# Substitutions in a minibinder against a thiamine pyrophosphate enzyme domain

The target is the thiamine pyrophosphate enzyme N-terminal TPP-binding domain-containing protein.

Target sequence: MTTQGTTEGLTARSMVEHISAQGVTHMVTLPDSETNFMYDNMTESGMEVVPIAREGEAIAIAAGLWIANQKPAVMIQNSGLFESGDALRGLGIGIDLPLVMFIGYRGYTRHGDTPDSAAQFLEPFLHTWGTPYWIIETDAELDRIALAFKKAEETSKPVAVLIGAEYVSV

Starting minibinder: MKRDRKLTPAERARMRRKLRKVLDLVEMPSDDVLDAVFDGDDAAIEDVLAALGTYGYSPEDVEIVLRVVAAT

The predicted pose of the binder on its target:
């Protein structure tokens, strides 16, 4: 019996490779220290990084890209998703947008005992909107990215991939 | 987000269908106005924004959608 993820971390290169394999043309994201860690990997993959000034804009920008025949994804923090609730309702769910949202799970603990309200409310928030999600903690779970894209296409609705670990430095 | 080439008629048709669905537009604005939006015509963008009584969407979000479509 093998224990998944017990010997490896989450690497930015493998994460981006799995995303790029889904044909994502544009990654809509807020520049910060975590996305800077990923930036070179995304650019090398041929994906266009679309920097935004405010995370609340991400879903509207993704909707515009999708209308323009592109395949966007979003990468934001859990707090940015909370800011985006109305856009998720109207421009995500309401227009049948098959969008995969990569959500940084700041404050995530496997046991759910975090004092961080951004972590406490993320999964209840997604549950309220009926948004399916997967959690990734290590490279062993990266195949869930393909499942998320498949689910978004099958339902014609947004889905989330929650990033529950820091990226390992090389 | 840069458009280096002209949109094909098939691309324009897909974009018009998606935009009409997103904004719940049936006949108006005309296809010529929507094509002008795709070409970045500021007056066409403002005409669509002014004509919309889009309930359920923020006006700011709709403007972002139109500006992105025009730029992509």
């Amino acid at each position: 019996m093998t224990t998944q993820g017990t010997t490896e971390g989450l690497t930015a290169r493998s994460m981006v490779e799995h995303i790029s394999a889904q044909g994502v043309t544009h990654m809509v994201t807020l520049p910060d220290s975590e996305t800077n860690f990923m930036y070179d990997n995304m650019t090398e993959s041929g994906m266009e990084v679309v920097p935004i000034a405010r995370e609340g804009e991400a879903i509207a920008i993704a909707a515009g890209l999708w209308i323009a025949n592109q395949k966007p994804a979003v990468m934001i923090q859990n707090s940015g998703l909370f800011e985006s609730g109305d856009a998720l309702r109207g421009l995500g769910i309401g227009i049948d947008l098959p969008l995969v949202m990569f959500i940084g799970y700041r404050g995530y603990t496997r046991h759910g005992d975090t004092p961080d309200s951004a972590a406490q409310f993320l999964e209840p928030f997604l549950h309220t909107w009926g948004t399916p999600y997967w959690i990734i903690e290590t490279d062993a779970e990266l195949d869930r990215i393909a499942l998320a894209f498949k689910k978004a296409e099958e339902t014609s609705k947004p889905v989330a991939v929650l990033i529950g670990a820091e990226y390992v430095s090389v | 987000m840069k458009r280096d080439r002209k949109l094909t008629p098939a691309e324009r048709a897909r974009m018009r269908r998606k935009l009409r669905k997103v904004l719940d537009l049936v006949e108006m604005p005309s296809d010529d106005v929507l094509d002008a939006v795709f070409d970045g015509d500021d007056a066409a963008i403002e005409d669509v924004l002014a004509a919309l009584g889009t309930y359920g969407y923020s006006p700011e979000d709709v403007e972002i959608v139109l500006r992105v479509v025009a730029a992509t």

Every structure and change in binding described here comes from a computational assessment of predicted interfaces, not from measurement.

## 1. p.Val69Phe

With p.Val69Phe, the modelled interaction gets weaker. Val69, in binder helix 4, rests against the target's helical Gly64 and Ile67. Phenylalanine keeps both partners and also reaches target Ala68. Glycine lets a neighboring helix approach closely, so the ring may be too bulky for this spot despite its extra reach. The starting design remains the incumbent, meaning the best so far.

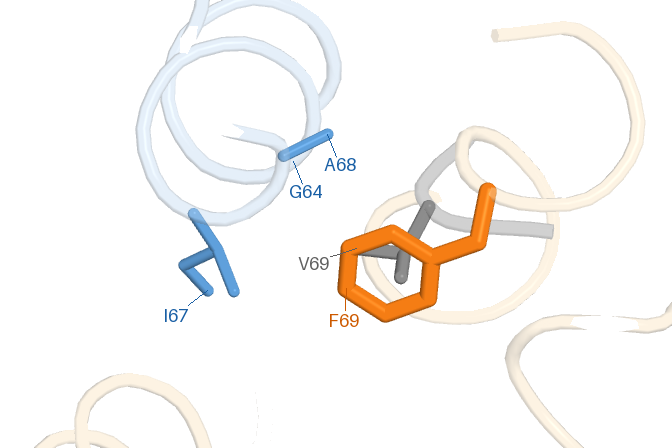
Close-up of p.Val69Phe, with the old side chain in gray, the new one in orange, and target Gly64, Ile67 and Ala68 in blue. Here and below, any dashes link polar atoms that lie close in one sampled model; a bond that most other predictions lack is treated as absent in the text.

## 2. p.Asp61Glu

Lengthening an acid in binder helix 4 with p.Asp61Glu leaves the ranking about the same. Aspartate touches target Ala60 and Leu91. Glutamate keeps Leu91, trades Ala60 for Ala87, and brings its negative charge near the target's Asp86. The exchange seems to offer no net benefit, and the incumbent stays.

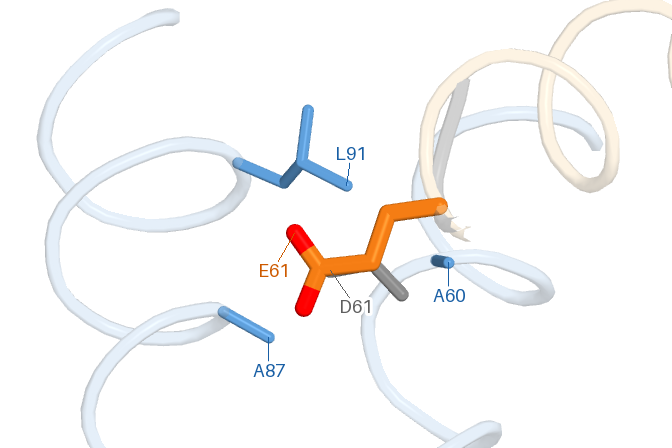
The p.Asp61Glu substitution beside target Ala60, Ala87 and Leu91.

## 3. p.Asp61Asn

The predicted effect of p.Asp61Asn is neutral. Asparagine is about the size of aspartate but uncharged, and it meets the same target residues, Ala60 and Leu91. This suggests that the binder does not need a negative charge here. Asp61 is retained.

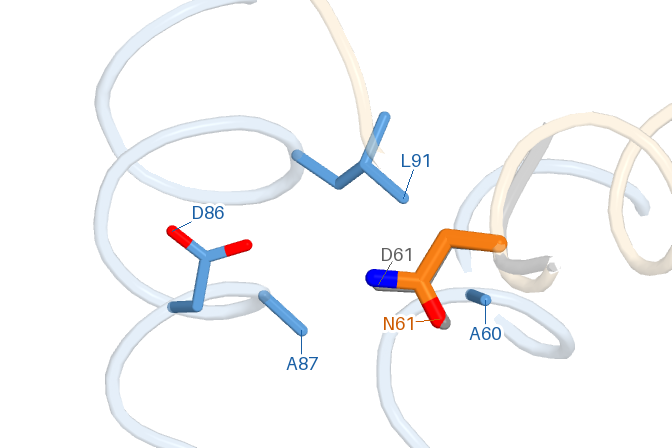
The p.Asp61Asn substitution with target Ala60, Asp86, Ala87 and Leu91.

## 4. p.Lys18Ala

Trimming binder helix 1 with p.Lys18Ala is predicted to be harmless, though no improvement. Lysine lies along target Trp66 and Ile67, hydrogen bonding to the Trp66 backbone and to Asn69. Alanine keeps only the Ile67 contact. Those hydrogen bonds may be worth little because polar groups give up interactions with water to form them. The incumbent keeps Lys18.

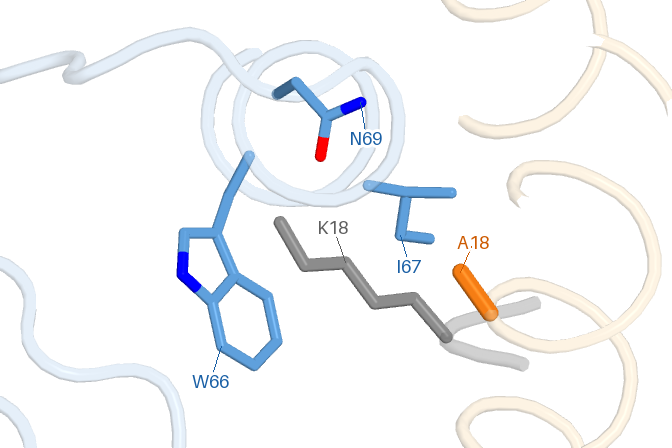
Target Trp66, Ile67 and Asn69 around the binder's p.Lys18Ala substitution.

## 5. p.Leu52Ala

The design carrying p.Leu52Ala ranks higher and becomes the incumbent. Neither leucine nor alanine at this position in binder helix 3 touches the target consistently, so contacts do not explain the gain. Alanine is small and suits helices, and it might change how the binder's own helices settle together.

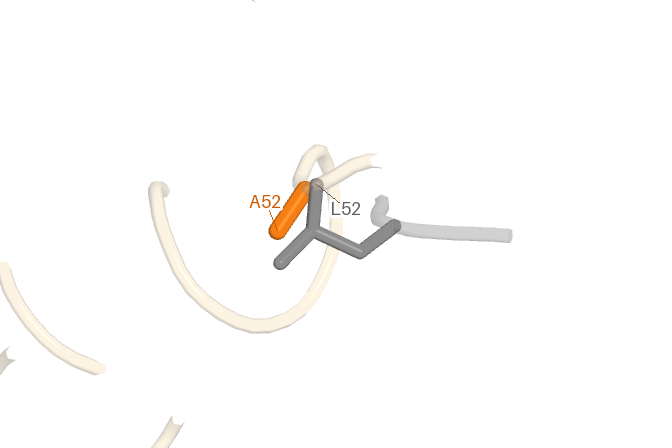
The p.Leu52Ala substitution, with no target residue near enough to draw.

## 6. p.Phe38Ile and p.Tyr57Phe

Together, p.Phe38Ile and p.Tyr57Phe are computed to be favorable, and both join Ala52 in the incumbent. Position 38, in binder helix 2, has no lasting target contact before or after. At binder loop position 57, either ring sits against target Gly90, Leu91 and Ile95. Elsewhere, binder Lys21 gains contact with target Ile95, while binder Val22 loses target Ile67.

Removing the tyrosine hydroxyl may suit that nonpolar patch, but Ile38 could also act through the binder's fold. Neither substitution is tested alone, so the credit belongs to the pair.

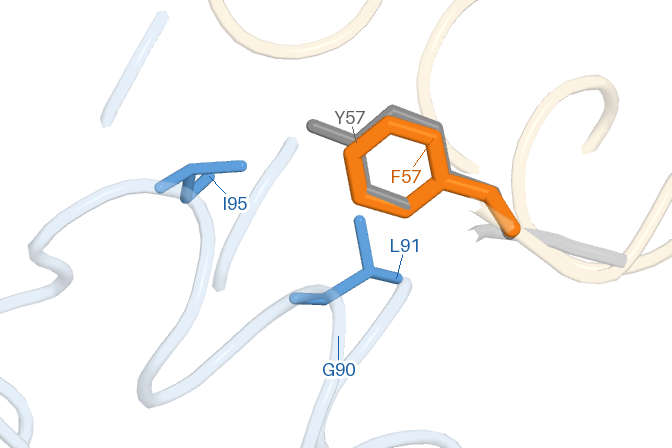
The p.Tyr57Phe substitution beside target Gly90, Leu91 and Ile95.

## 7. p.Lys18Asn

With p.Lys18Asn, the modelled interaction is essentially unchanged. Asparagine still touches target Trp66 and Ile67 but lacks lysine's hydrogen bonds. Target Asn69 instead meets binder Glu11 and Met15 and hydrogen bonds with binder Arg14, while binder Lys21 loses its salt bridge to target Asp96. These shifts may offset each other, although the alanine design already suggests that Lys18's bonds are dispensable. The incumbent stands.

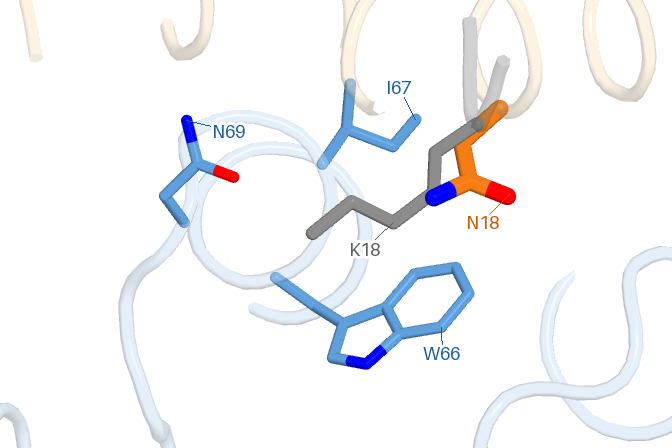
The p.Lys18Asn substitution with target Trp66, Ile67 and Asn69.

## 8. p.Thr72His

At the binder's C-terminus, p.Thr72His makes no appreciable difference to the ranking and is not adopted. Threonine contacts target Leu65, Ala68 and Gln70, whereas histidine retains only Leu65. Chain ends are often mobile, which could be why the lost contacts cost so little.

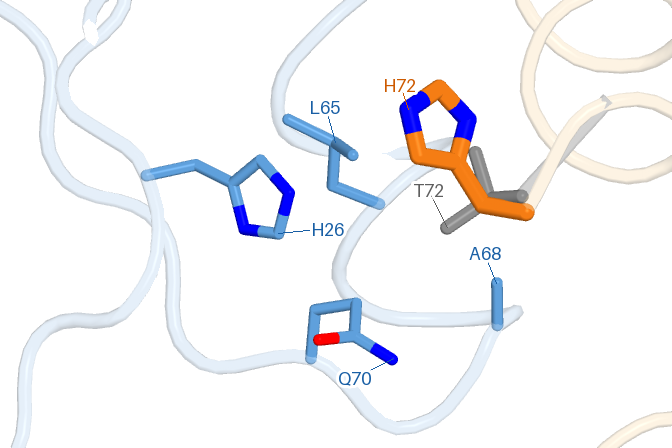
Target His26, Leu65, Ala68 and Gln70 around the binder's p.Thr72His substitution.

## 9. p.Glu27Gly

The predicted effect of p.Glu27Gly is positive, and this design takes over as the incumbent. The position lies in a binder loop, and neither residue there has a stable contact with the target. Elsewhere, binder Lys21 gains target Trp66. The backbone hydrogen bond from binder Gly56 to target Arg89 disappears, as do the contacts of binder Phe57 with target Ile95 and binder Asp61 with target Leu91.

Those changes do not readily explain the gain. Glycine may let the loop adopt a more comfortable shape, or removing a negative charge may help.

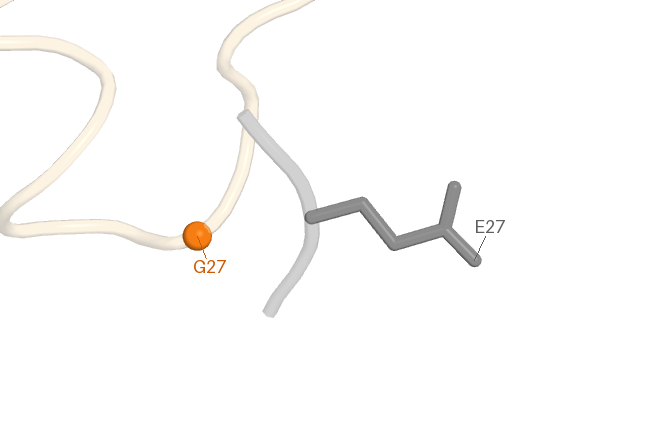
The p.Glu27Gly substitution, with the old binder superimposed on the new pose and no target residue close enough to show.

## 10. p.Glu11Asp

Shortening an acid in binder helix 1 with p.Glu11Asp is computed to be neutral. Both residues make a backbone hydrogen bond to Asn69 in a target loop, an interaction that need not depend on side-chain length. Glu11 stays.

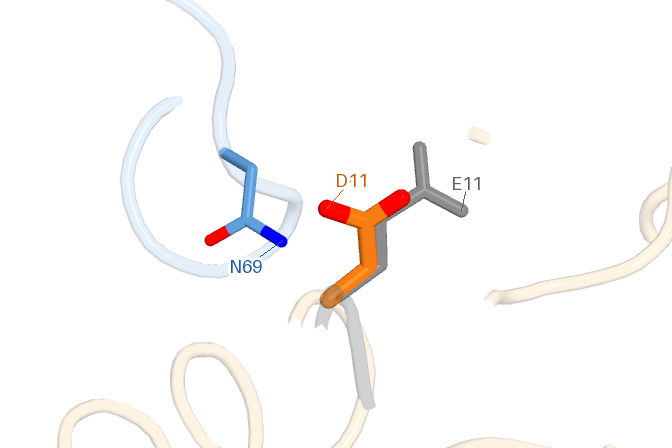
The p.Glu11Asp substitution next to target Asn69.

## 11. p.Ile64Lys and p.Thr72Leu

Combining p.Ile64Lys with p.Thr72Leu gives a design that ranks about level with the incumbent, so neither is carried forward. In binder helix 4, Ile64 covers target Glu57, Ala60 and Ile61. Lysine keeps Glu57 and Ile61, probably through its hydrocarbon stem, but forms no salt bridge with the glutamate.

At the binder's terminus, leucine keeps target Ala68 and loses Gln70, while binder Val65 picks up target Ala63. Both substitutions could be neutral, or their effects could cancel.

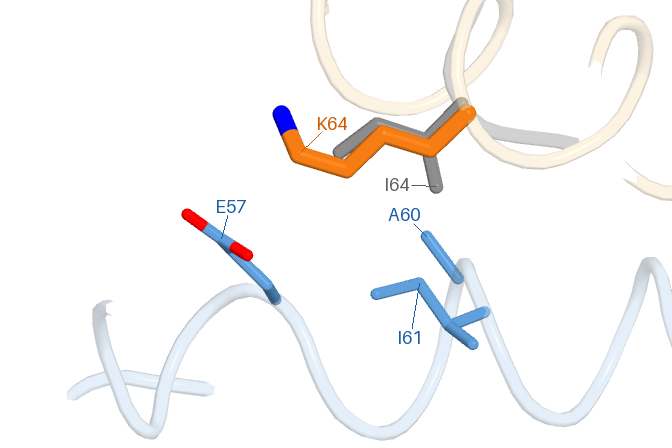
The p.Ile64Lys substitution with target Glu57, Ala60 and Ile61.

## 12. p.Lys21Arg

The modelled interaction holds steady with p.Lys21Arg. From binder helix 1, both side chains lean against target Trp66 and Ile95. Lysine's salt bridge to target Asp96 gives way to a hydrogen bond between arginine and the Ile95 backbone. The shared packing may matter more than the choice of polar partner. The incumbent keeps lysine.

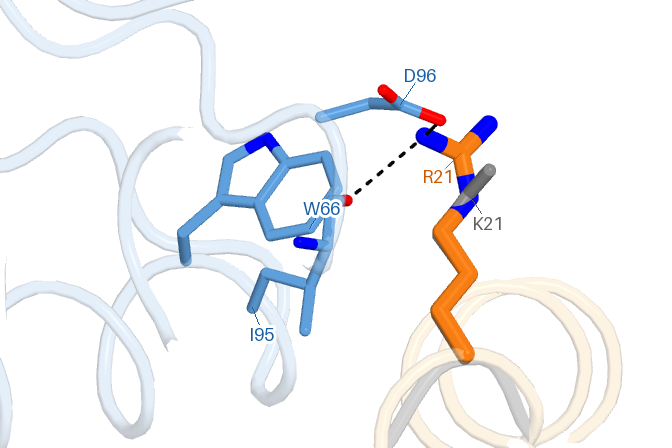
Target Trp66, Ile95 and Asp96 around the binder's p.Lys21Arg substitution.

## 13. p.Leu19Tyr and p.Val65Tyr

With p.Leu19Tyr and p.Val65Tyr together, the modelled interaction gets much weaker, and both are dropped. Position 19 in binder helix 1 touches target Ile67 before and after. In binder helix 4, Val65 sits against target Ala60 and Leu91, but tyrosine leaves them for Ala63, Gly64 and Ile67. Binder Lys21 also loses target Trp66.

A plausible reading is that two large rings with polar tips crowd the area around target Ile67, where smaller aliphatic residues fit. The loss cannot be assigned to either substitution alone.

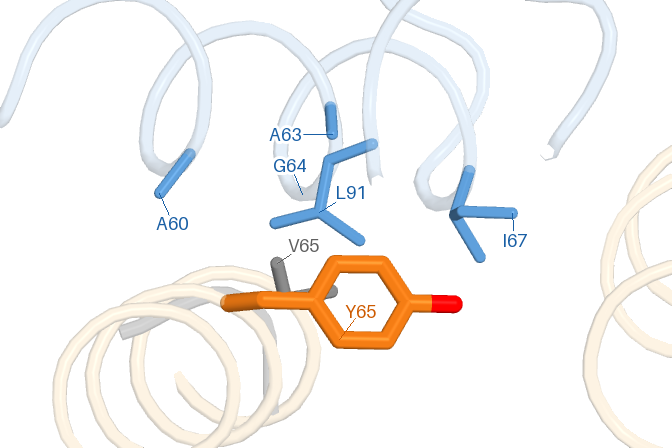
The p.Val65Tyr substitution among target Ala60, Ala63, Gly64, Ile67 and Leu91.

## 14. p.Arg14Phe

In binder helix 1, p.Arg14Phe is predicted to be neither helpful nor harmful. Arginine only grazes target Asn69, and so does phenylalanine. The position appears too peripheral for even this large chemical change to register, and the incumbent is unchanged.

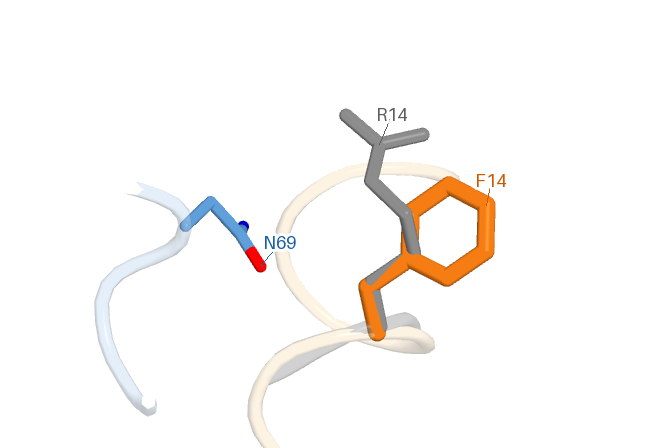
The p.Arg14Phe substitution near target Asn69.

## 15. p.Asp61Glu

Applied to the current incumbent, p.Asp61Glu again ranks about the same. Here the binder's aspartate touches target Ala60 and is already near target Asp86. Glutamate swaps Ala60 for Ala87 but stays close to that like charge, so any repulsion probably persists. Asp61 remains.

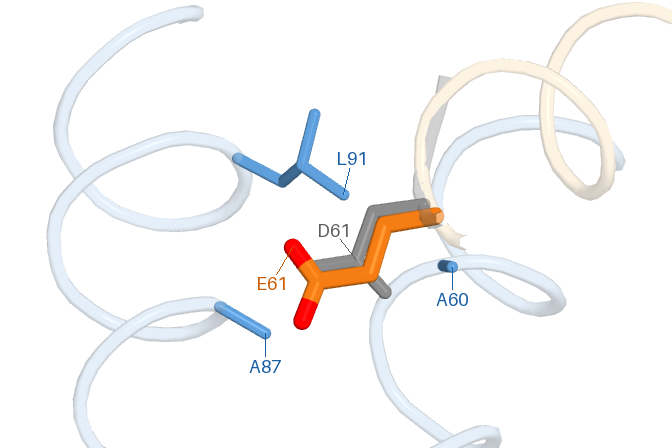
The p.Asp61Glu substitution with target Ala60, Ala87 and Leu91.

## 16. p.Arg14Lys

The predicted effect of p.Arg14Lys is negligible, and it is not adopted. Lysine preserves the positive charge and makes fuller contact with target Asn69, while binder Phe57 loses target Gly90. As with phenylalanine, side-chain identity at position 14 seems to matter little.

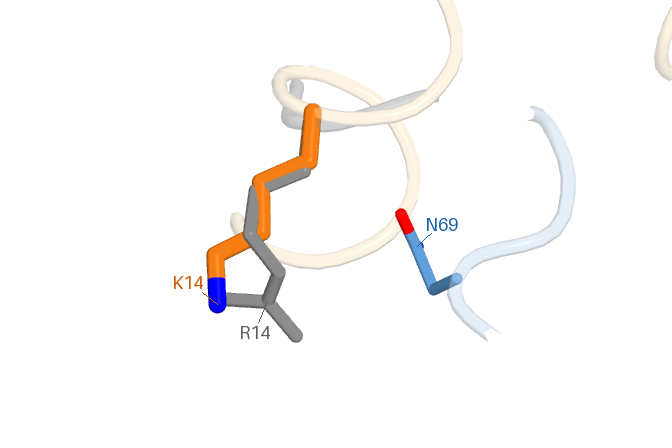
The p.Arg14Lys substitution beside target Asn69.

## What the predictions favor

The best overall is design 9, which carries p.Glu27Gly, p.Phe38Ile, p.Leu52Ala and p.Tyr57Phe. It ranks far higher than the start, and its interface is predicted with confidence.

Final sequence: MKRDRKLTPAERARMRRKLRKVLDLVGMPSDDVLDAVIDGDDAAIEDVLAAAGTYGFSPEDVEIVLRVVAAT

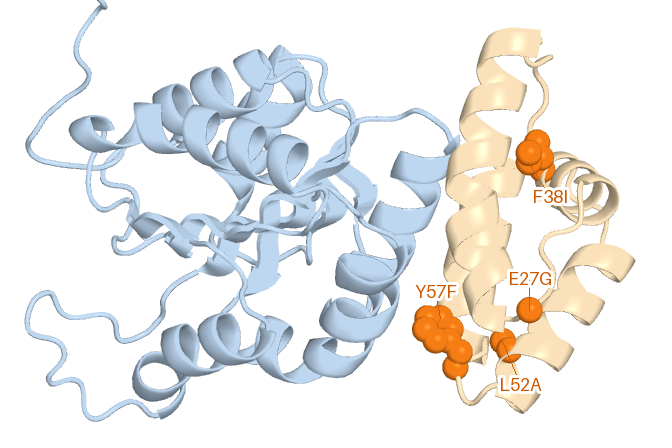
The final complex, with the target in pale blue, the binder in pale orange, and side chains that differ from the start as orange spheres.

The predictions favor a largely nonpolar face against the target's helices. Binder helix 4 supplies Ile64, Val65, Val68 and Val69, which cover target Ala60, Ile61, Gly64, Leu65, Ile67 and Leu91. From binder helix 1, Met15 meets target Ala68, Leu19 meets Ile67, and Val22 and Leu25 meet Ile95. Binder Phe57 places a ring over target Gly90 and is favored in combination with Ile38. Away from the interface, small residues at binder positions 27 and 52 are each predicted to help.

The polar positions look more forgiving. Binder Lys18 and Lys21 contribute packing and polar bonds, yet the substitutions tried there, and at positions 11, 14, 61 and 72, leave the ranking about level.

The main thing to avoid is added aromatic bulk around target Gly64 and Ile67. Phenylalanine at binder position 69 is computed to be unfavorable, and the tyrosine pair at 19 and 65 strongly so. At these positions, the predictions favor compact aliphatic side chains: leucine at 19 and valine at 65 and 69.